The target was the FeeM catalytic core domain-containing protein of the N-acyl amino acid synthase type, and the sequence used may represent a single domain of it.

Target sequence: MIPSFKESRRTPLNPFGGPPLELNSDFGELEGEALGLVERRYADRGLAVARERFSSRNEAGDVVCTARDGEKIVGTLTVRFDGADGLKADLLFAAELAEWRSTGVTLCEFGSLAVDKHSHDPRRVLAQVFHLGYLHAHRRARCERLIIEVNPRHVAFYRRWLGLLPYTTARHNPRVNAPAVLMSVDFATVREQIALWGGRPELLVSARSLYPLAWDEATEAAMLAKIA

The binder was a nanobody of 124 residues, with this starting sequence: EVQVVESGGGLVQPGGSLRLSCAASGFTDDMTIFAIAWYRQAPGNQHERVAIINSKGTTYYRDSVKGRFTISRDNAKNTGYLQMNSLKSEDTAVYYCATVVRRKDIPYLSSSYWGQGTQVTVSS

This is the structural model for those sequences.
Amino acid sequence: MIPSFKESRRTPLNPFGGPPLELNSDFGELEGEALGLVERRYADRGLAVARERFSSRNEAGDVVCTARDGEKIVGTLTVRFDGADGLKADLLFAAELAEWRSTGVTLCEFGSLAVDKHSHDPRRVLAQVFHLGYLHAHRRARCERLIIEVNPRHVAFYRRWLGLLPYTTARHNPRVNAPAVLMSVDFATVREQIALWGGRPELLVSARSLYPLAWDEATEAAMLAKIA
Amino acid sequence: EVQVVESGGGLVQPGGSLRLSCAASGFTDDMTIFAIAWYRQAPGNQHERVAIINSKGTTYYRDSVKGRFTISRDNAKNTGYLQMNSLKSEDTAVYYCATVVRRKDIPYLSSSYWGQGTQVTVSS
Repeated sequence: MIPSFKESRRTPLNPFGGPPLELNSDFGELEGEALGLVERRYADRGLAVARERFSSRNEAGDVVCTARDGEKIVGTLTVRFDGADGLKADLLFAAELAEWRSTGVTLCEFGSLAVDKHSHDPRRVLAQVFHLGYLHAHRRARCERLIIEVNPRHVAFYRRWLGLLPYTTARHNPRVNAPAVLMSVDFATVREQIALWGGRPELLVSARSLYPLAWDEATEAAMLAKIA
Repeated sequence: EVQVVESGGGLVQPGGSLRLSCAASGFTDDMTIFAIAWYRQAPGNQHERVAIINSKGTTYYRDSVKGRFTISRDNAKNTGYLQMNSLKSEDTAVYYCATVVRRKDIPYLSSSYWGQGTQVTVSS
């Protein structure tokens, strides 16, 4: 007996059961509607200091990734490449970053991550924005290691759902009273997970990760060609 | 419990020198100092990184202090040093030492311990 589910063989509808997300990216500034989403998500967490980290202007060379559901931005992520000015994580975690740099590892930082909690599929939004960021960071720019700063309350989420590992205990800046944990994963691991799970949303529960909601190989190739 | 104490701050004229010390104590046998870092904060500004030295002696400097400041460490004493030469008025700040510690059984995980800071004032 076929399990009770909607007619899975029918097309051309979105296989994820909702309106298709439109994923875009561009070099430049976190601004406009995307900045507004970030500010609302940070305000909900009491992170007023984060506004200074996400000023109305990104530095040159950042990539802003967005996801739209219709006309509304429902997800955003900023990709920052390491360089002479360093990464934002250097403020609290310079020693750890310096260790990786000293061994020749190229770093890329994801920041300004925000997902609209009222979107009808926020897990899919996160997975696809993350996949787009990965394409810029690893497939195009060939960075080797992902860096993010995570509030301690979210460490378990990123560890379980995206396979990031903590590399520090919580670290406080006494001037801002804002705890953070440095989390990281090598992009080779991300690439393996996307190749194994991407485009298999039916496996979301059994995989215990968000990678089944990432793009399959054909969709990934199209997106990679689009951002080239 | 690991404790960190900075010393060596003071008042100095432009062009002068100071040597800051960062003494760390309270380690258990399973701990090592992975890195020693100096930060500074002037009134109304955010913390900024000044210098780092890792366990292999590799150093990193903020561009504005490169060539004037030298970080070093004495592993036998669990102490770091910041030699500050050719001091300028913009170097006026509270200087903080952070010791970054790892445990032998979890060598990829680090914790930092900070001192209370030492004031450096460069005034003409």

The site had two parts: a helical surface bearing target Ala94, Ala95 and Ala98 among acidic residues, and a loop from Tyr167 to Thr169 leading to Arg171 on a strand. All structures and binding outcomes described here came from computational prediction, and none was measured.

## Round 1: position 111

Binder serine 111, in CDR3, was changed to histidine. The serine hydrogen-bonded to target Thr169. The variant was predicted to bind worse than the starting design, which remained the template, the best design so far. No reliable pose emerged; perhaps the ring was too bulky to replace a small hydroxyl.

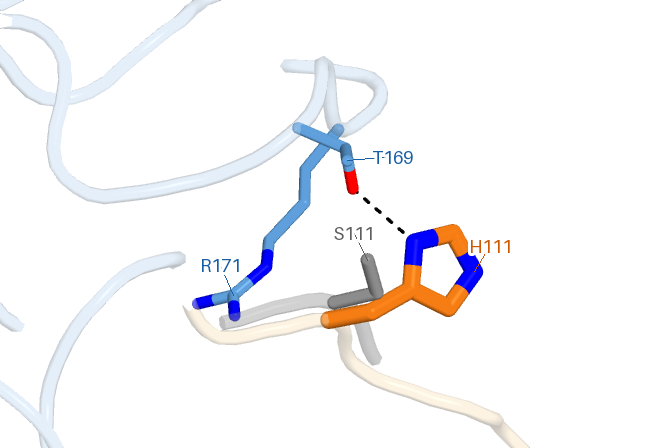
Serine 111 to histidine beside target Thr169 and Arg171, with the old side chain gray, the new one orange and target residues blue. Only one of the repeated predictions is pictured each time, with dashes for its possible hydrogen bonds; some don't hold up in repeat predictions, and the text doesn't count them.

## Round 2: position 109

CDR3 leucine 109, which rested against target Tyr167 and Thr168, was changed to phenylalanine. Predicted binding was much weaker, and the leucine stayed. The binder could not be placed with confidence, possibly because a rigid ring fitted this loop poorly.

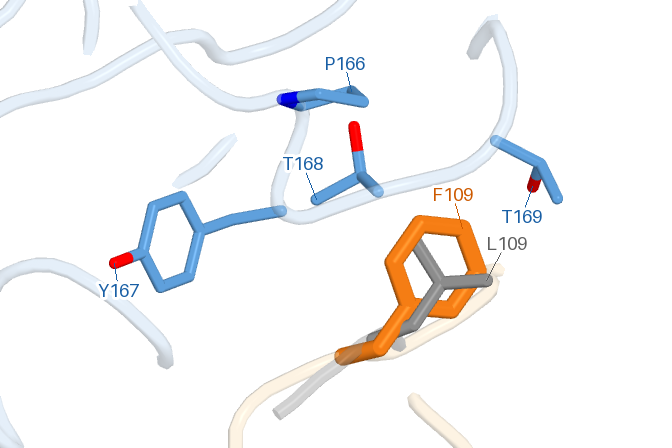
Leucine 109 to phenylalanine, with target Pro166 through Thr169.

## Round 3: positions 34 and 112

Phenylalanine 34 to tyrosine, in CDR1, was paired with serine 112 to aspartate, in CDR3. Phe34 lay against target Ala95 and Glu99, while Ser112 touched and hydrogen-bonded to target Arg171. The pair was predicted to be strongly deleterious and was dropped. With the pose uncertain, neither change could be singled out.

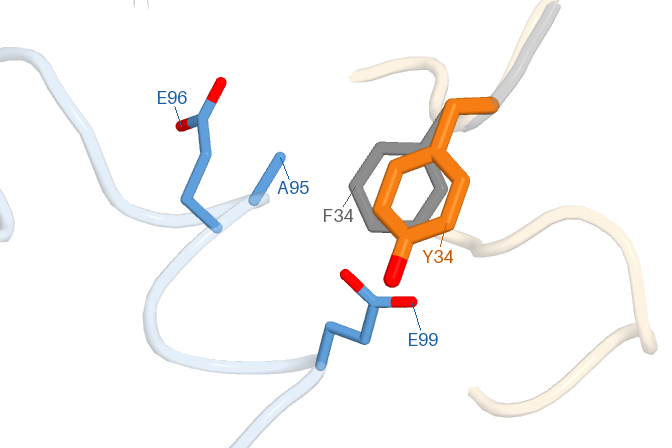
Phenylalanine 34 to tyrosine, overlaid on the template's pose near target Ala95, Glu96 and Glu99.

## Round 4: position 54

In CDR2, asparagine 54, which had no persistent target contact, was changed to threonine. This variant was predicted to bind better and became the template. Threonine made no persistent contact either, so the contacts did not explain the gain.

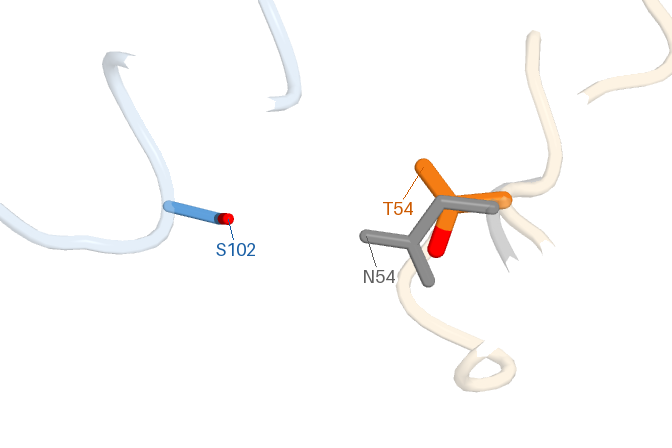
Asparagine 54 to threonine, with target Ser102.

## Round 5: positions 108 and 110

CDR3 received tyrosine 108 to leucine and serine 110 to arginine. Tyr108 leaned on target Tyr167. Ser110 hydrogen-bonded to target Glu96 and the Tyr167 backbone, and its own backbone paired with those of Tyr167 and Thr169. The changes were expected to reduce affinity sharply and were discarded. No dependable pose resulted. Arginine may have crowded the paired backbones, though its effect was not isolated.

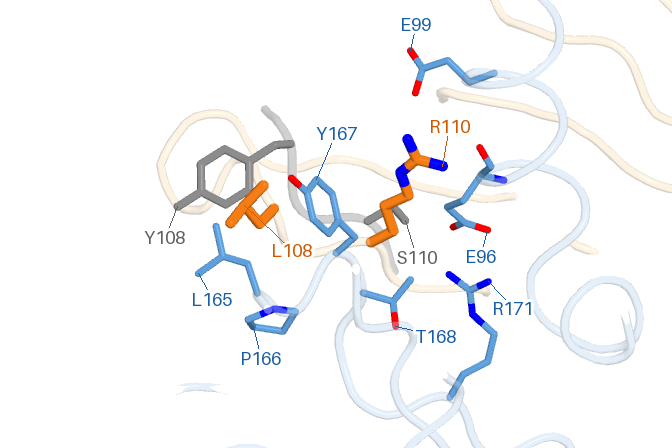
Serine 110 to arginine and tyrosine 108 to leucine, overlaid on the template's pose near target Glu96, Tyr167 and Arg171.

## Round 6: positions 110 and 111

Binder serine 110 was changed to glutamine and serine 111 to tyrosine. Between them, the serines bonded to target Glu96, Tyr167 and Thr169. Predicted binding was far weaker, and the template stood. The complex was not confidently modelled; one or both larger side chains may have lacked room.

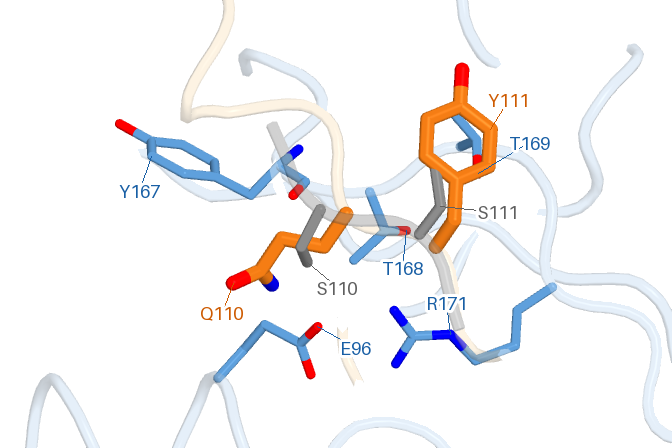
Serine 110 to glutamine and serine 111 to tyrosine, overlaid on the template's pose near target Glu96, Tyr167 and Thr169.

## Round 7: position 110

Binder serine 110, the link between target Glu96 and the loop, was changed to threonine. This was predicted to be deleterious, and serine was retained. Thr110 preserved the hydrogen bonds, added one to target Arg171 and pressed against Glu96, so the contacts offered no clear reason for the loss.

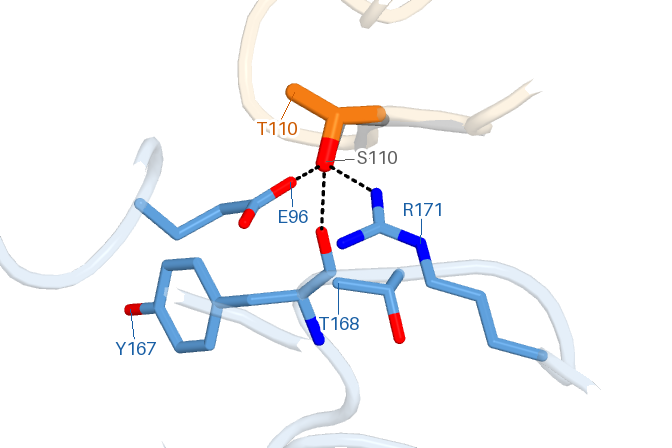
Serine 110 to threonine among target Glu96, Tyr167, Thr168 and Arg171.

## Round 8: positions 56 and 112

Lysine 56 to arginine, in CDR2, accompanied serine 112 to glutamine. Lys56 had no regular partner, whereas Ser112 hydrogen-bonded to target Arg171. Together the changes were expected to enhance affinity, and both entered the template.

Arg56 grazed target Glu99, Ser102 and Thr103, and Gln112 lay against Arg171 without the hydrogen bond. Binder Ile52 and Thr54 gained contact with target Ala98, and Thr54 also with Glu99. Binder Arg49 lost its salt bridge to target Asp90, while binder Phe34 and His47 left target Ala95 and Arg175, respectively. A closer seating of CDR2 on the helix may have outweighed these losses, but neither change could be credited alone.

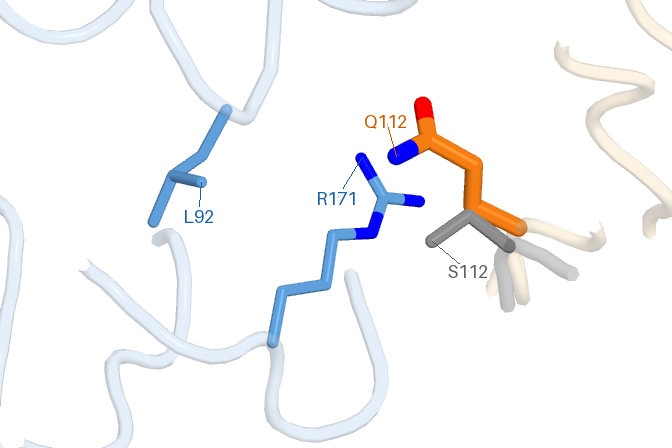
Serine 112 to glutamine, with target Leu92 and Arg171.

## Round 9: positions 108 and 110

Binder tyrosine 108 was changed to phenylalanine and serine 110 to glycine. Tyr108 now only brushed target Pro166 and Tyr167, while Ser110 still held its hydrogen bonds. The variant was predicted to bind far worse and was set aside.

Phe108 rested on Tyr167. Gly110 kept the backbone pairing but lost the other bonds, including that to target Glu96, and binder Phe34, Val100 and Leu109 each lost a contact. The missing hydroxyl at 110 and glycine's flexibility were plausible causes, though Phe108 may have contributed.

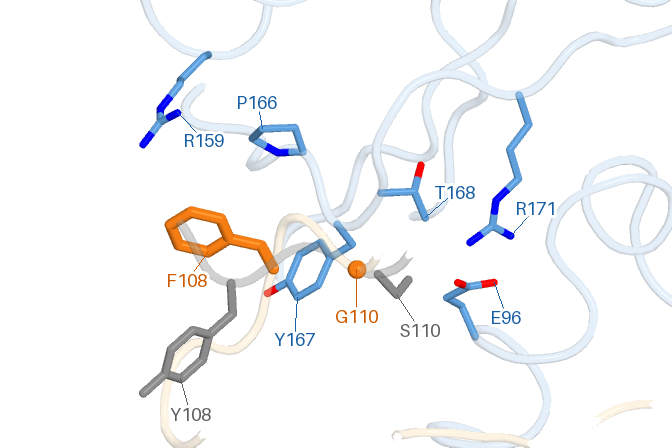
Serine 110 to glycine and tyrosine 108 to phenylalanine near target Glu96, Pro166 and Tyr167.

## Round 10: position 109

Binder leucine 109, lying across target Pro166, Tyr167 and Thr168, was changed to glutamine. Weaker binding was predicted, so the template was unchanged. Gln109 touched only Tyr167. Taken with the phenylalanine result, this suggested a preference for a branched, nonpolar side chain.

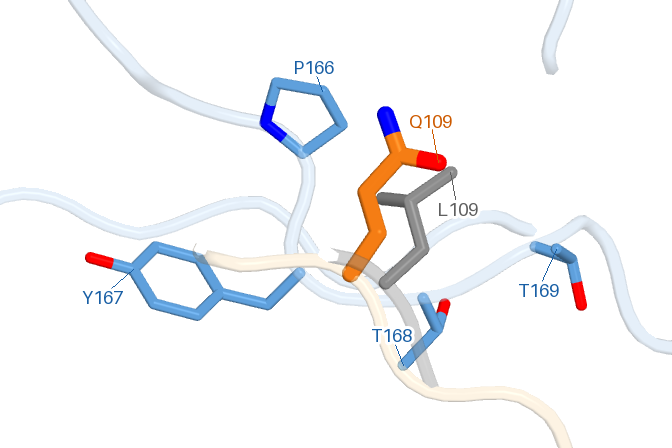
Leucine 109 to glutamine beside target Pro166 through Thr169.

## Round 11: position 54

Binder threonine 54, now seated on target Ala98 and Glu99, was changed to lysine. The change was predicted to be highly deleterious and was not kept. No trustworthy pose was found. Although its charge complemented Glu99, lysine may have been too long for a position so near the helix.

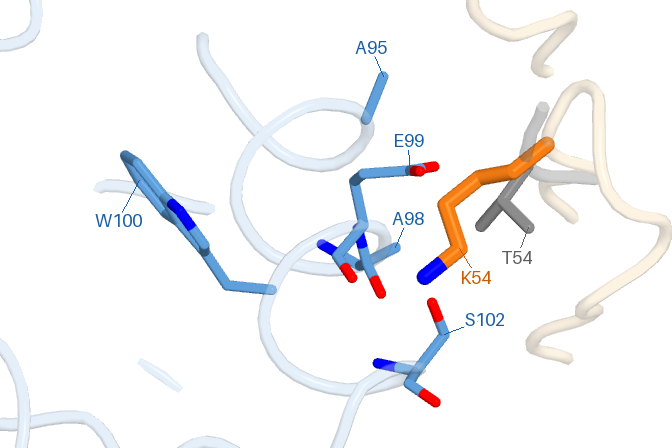
Threonine 54 to lysine, overlaid on the template's pose near target Ala98, Glu99 and Ser102.

## Round 12: position 110

Binder serine 110, still bonded to target Glu96, Tyr167 and Thr169, was again changed to threonine. Predicted binding was stronger, and Thr110 joined the template. As in round 7, it kept the bonds and added one to target Arg171, but now without pressing against Glu96. The templates differed only at 56 and 112, so those changes may have repositioned the binder enough to admit the extra methyl group.

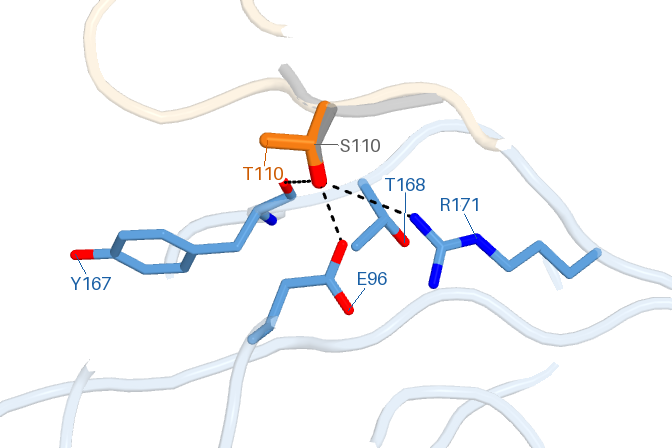
Serine 110 to threonine, with target Glu96, Tyr167, Thr168 and Arg171.

## Round 13: position 54

Binder threonine 54, in contact with target Ala98 and Glu99, was changed back to asparagine. This was expected to reduce affinity greatly, and threonine stayed. Asn54 hydrogen-bonded to Glu99, and binder Arg56 to target Ser102. However, binder Ser55 lost its bonds to Glu99, and binder Thr58 left Ser102. The new bonds apparently came at the cost of a better CDR2 arrangement.

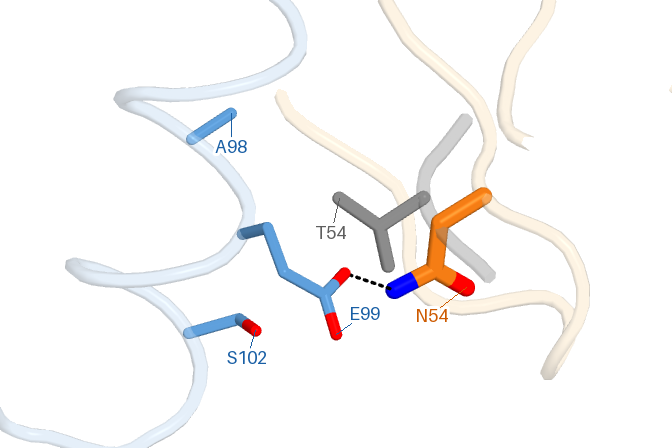
Threonine 54 to asparagine near target Ala98, Glu99 and Ser102.

## Round 14: position 55

CDR2 serine 55, which hydrogen-bonded to target Glu99 through both side chain and backbone, was changed to leucine. The variant was predicted to bind much worse and was rejected. Leu55 only skimmed Glu99. Binder Phe34 regained target Ala95, but binder Ile52, Thr54 and Thr58 each lost a helix contact. Leucine has no hydroxyl to offer a carboxylate, and its bulk probably displaced its neighbours.

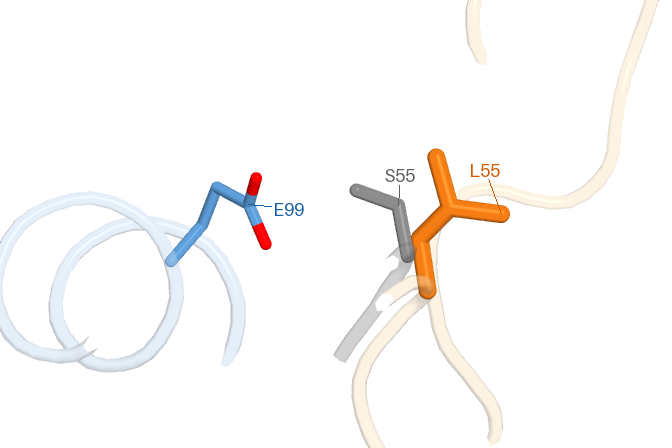
Serine 55 to leucine beside target Glu99.

## Round 15: positions 55 and 100

Binder serine 55 to histidine was combined with valine 100 to arginine, in CDR3. Ser55 bonded to target Glu99, and Val100 sat against target Ala95. Predicted binding fell steeply, and neither change was kept. The pose was uncertain; losing the serine's bonds or forcing a long, charged residue against alanine could each have been responsible.

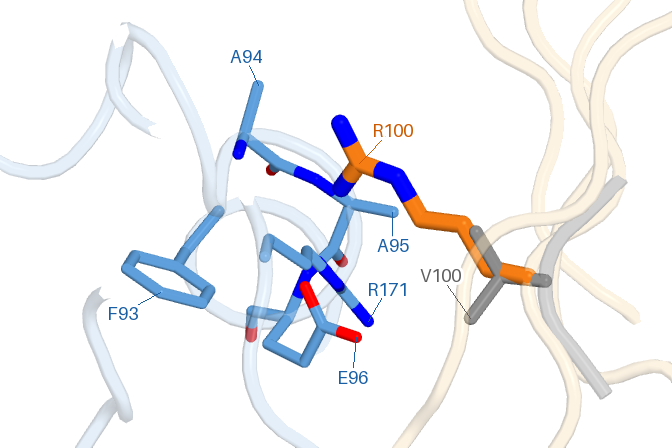
Valine 100 to arginine, overlaid on the template's pose near target Ala94, Ala95 and Glu96.

## Round 16: positions 106 and 108

In CDR3, isoleucine 106 was changed to proline and tyrosine 108 to glycine. Ile106 had no lasting target contact, while Tyr108 rested on target Tyr167. The pair was predicted to be beneficial and was carried forward. Neither new residue steadily touched the target, but binder Thr110 gained a further backbone hydrogen bond to target Thr169. Proline restricts a backbone and glycine permits tight turns, so together they may have shaped CDR3 more favorably.

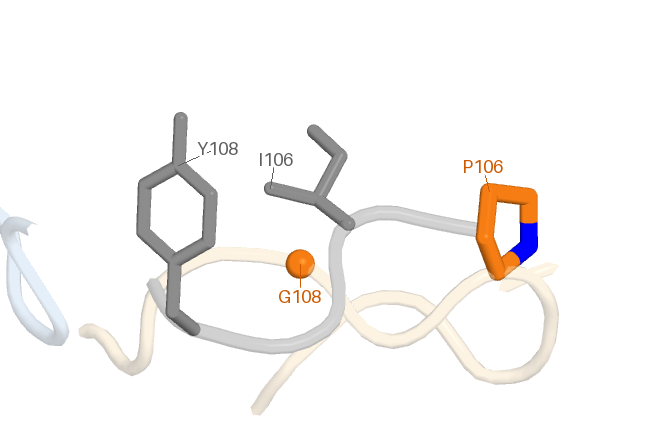
Tyrosine 108 to glycine and isoleucine 106 to proline, with the earlier binder overlaid on the new pose and no target residue near enough to draw.

## Round 17: positions 34 and 112

Binder phenylalanine 34 was changed to tyrosine and glutamine 112 to arginine. Phe34 lay against target Glu96 and Glu99, and Gln112 against target Arg171. Much weaker binding was predicted, and the template was retained. The binder had no reliable placement. Repulsion between Arg112 and Arg171 was one possible cause, and crowding by the tyrosine hydroxyl another.

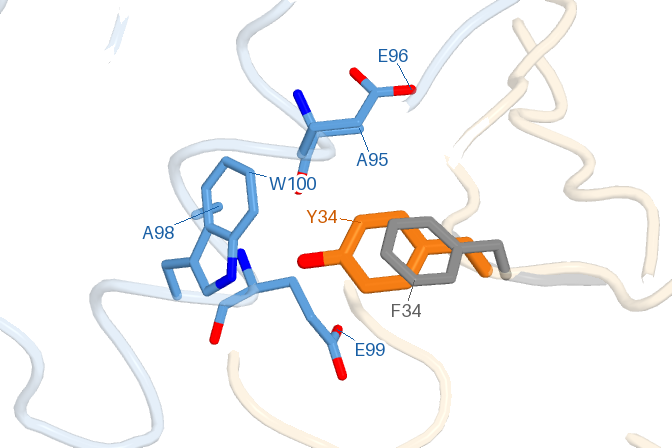
Phenylalanine 34 to tyrosine, overlaid on the template's pose near target Ala95, Glu96 and Glu99.

## The resulting design

The best design was that of round 16, predicted to bind far better than the start. It carried Thr54, Arg56, Pro106, Gly108, Thr110 and Gln112, and its interface was modelled with confidence.

Final sequence: EVQVVESGGGLVQPGGSLRLSCAASGFTDDMTIFAIAWYRQAPGNQHERVAIITSRGTTYYRDSVKGRFTISRDNAKNTGYLQMNSLKSEDTAVYYCATVVRRKDPPGLTSQYWGQGTQVTVSS

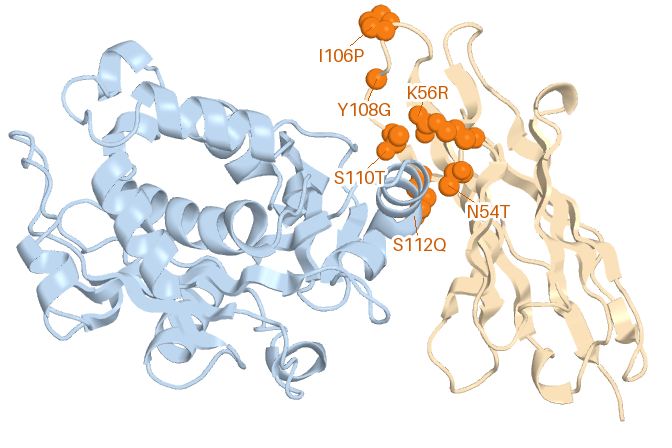
The whole final complex, with the target pale blue, the binder pale orange and side chains that differ from the start as orange spheres.

At the target's loop, the predictions favored a CDR3 paired backbone to backbone with Tyr167 and Thr169. This called for aliphatic leucine at binder position 109 and small hydroxyl-bearing residues at 110 and 111, bonded to target Glu96 and Thr169. Whether serine or threonine was better at 110 depended on the template. Gln112 against target Arg171, like Pro106 and Gly108, was favored only as part of a paired change.

At the helix, the predictions favored binder Phe34, Ile52, Thr54 and Tyr60 covering the surface from target Ala94 to Glu99, with Glu99 held by hydrogen bonds from binder Ser55 and a salt bridge from binder Arg56. Framework Gln46 and Arg49 added hydrogen bonds to target Arg53 and the Asp90 backbone.

The predictions disfavored lysine or asparagine at binder position 54, bulky residues at 55 and 111, and an aromatic or polar residue at 109. Tyrosine at 34, arginine at 100, charged residues at 112, and glycine or long side chains at 110 also appeared only in designs predicted to bind worse, although none was tested alone.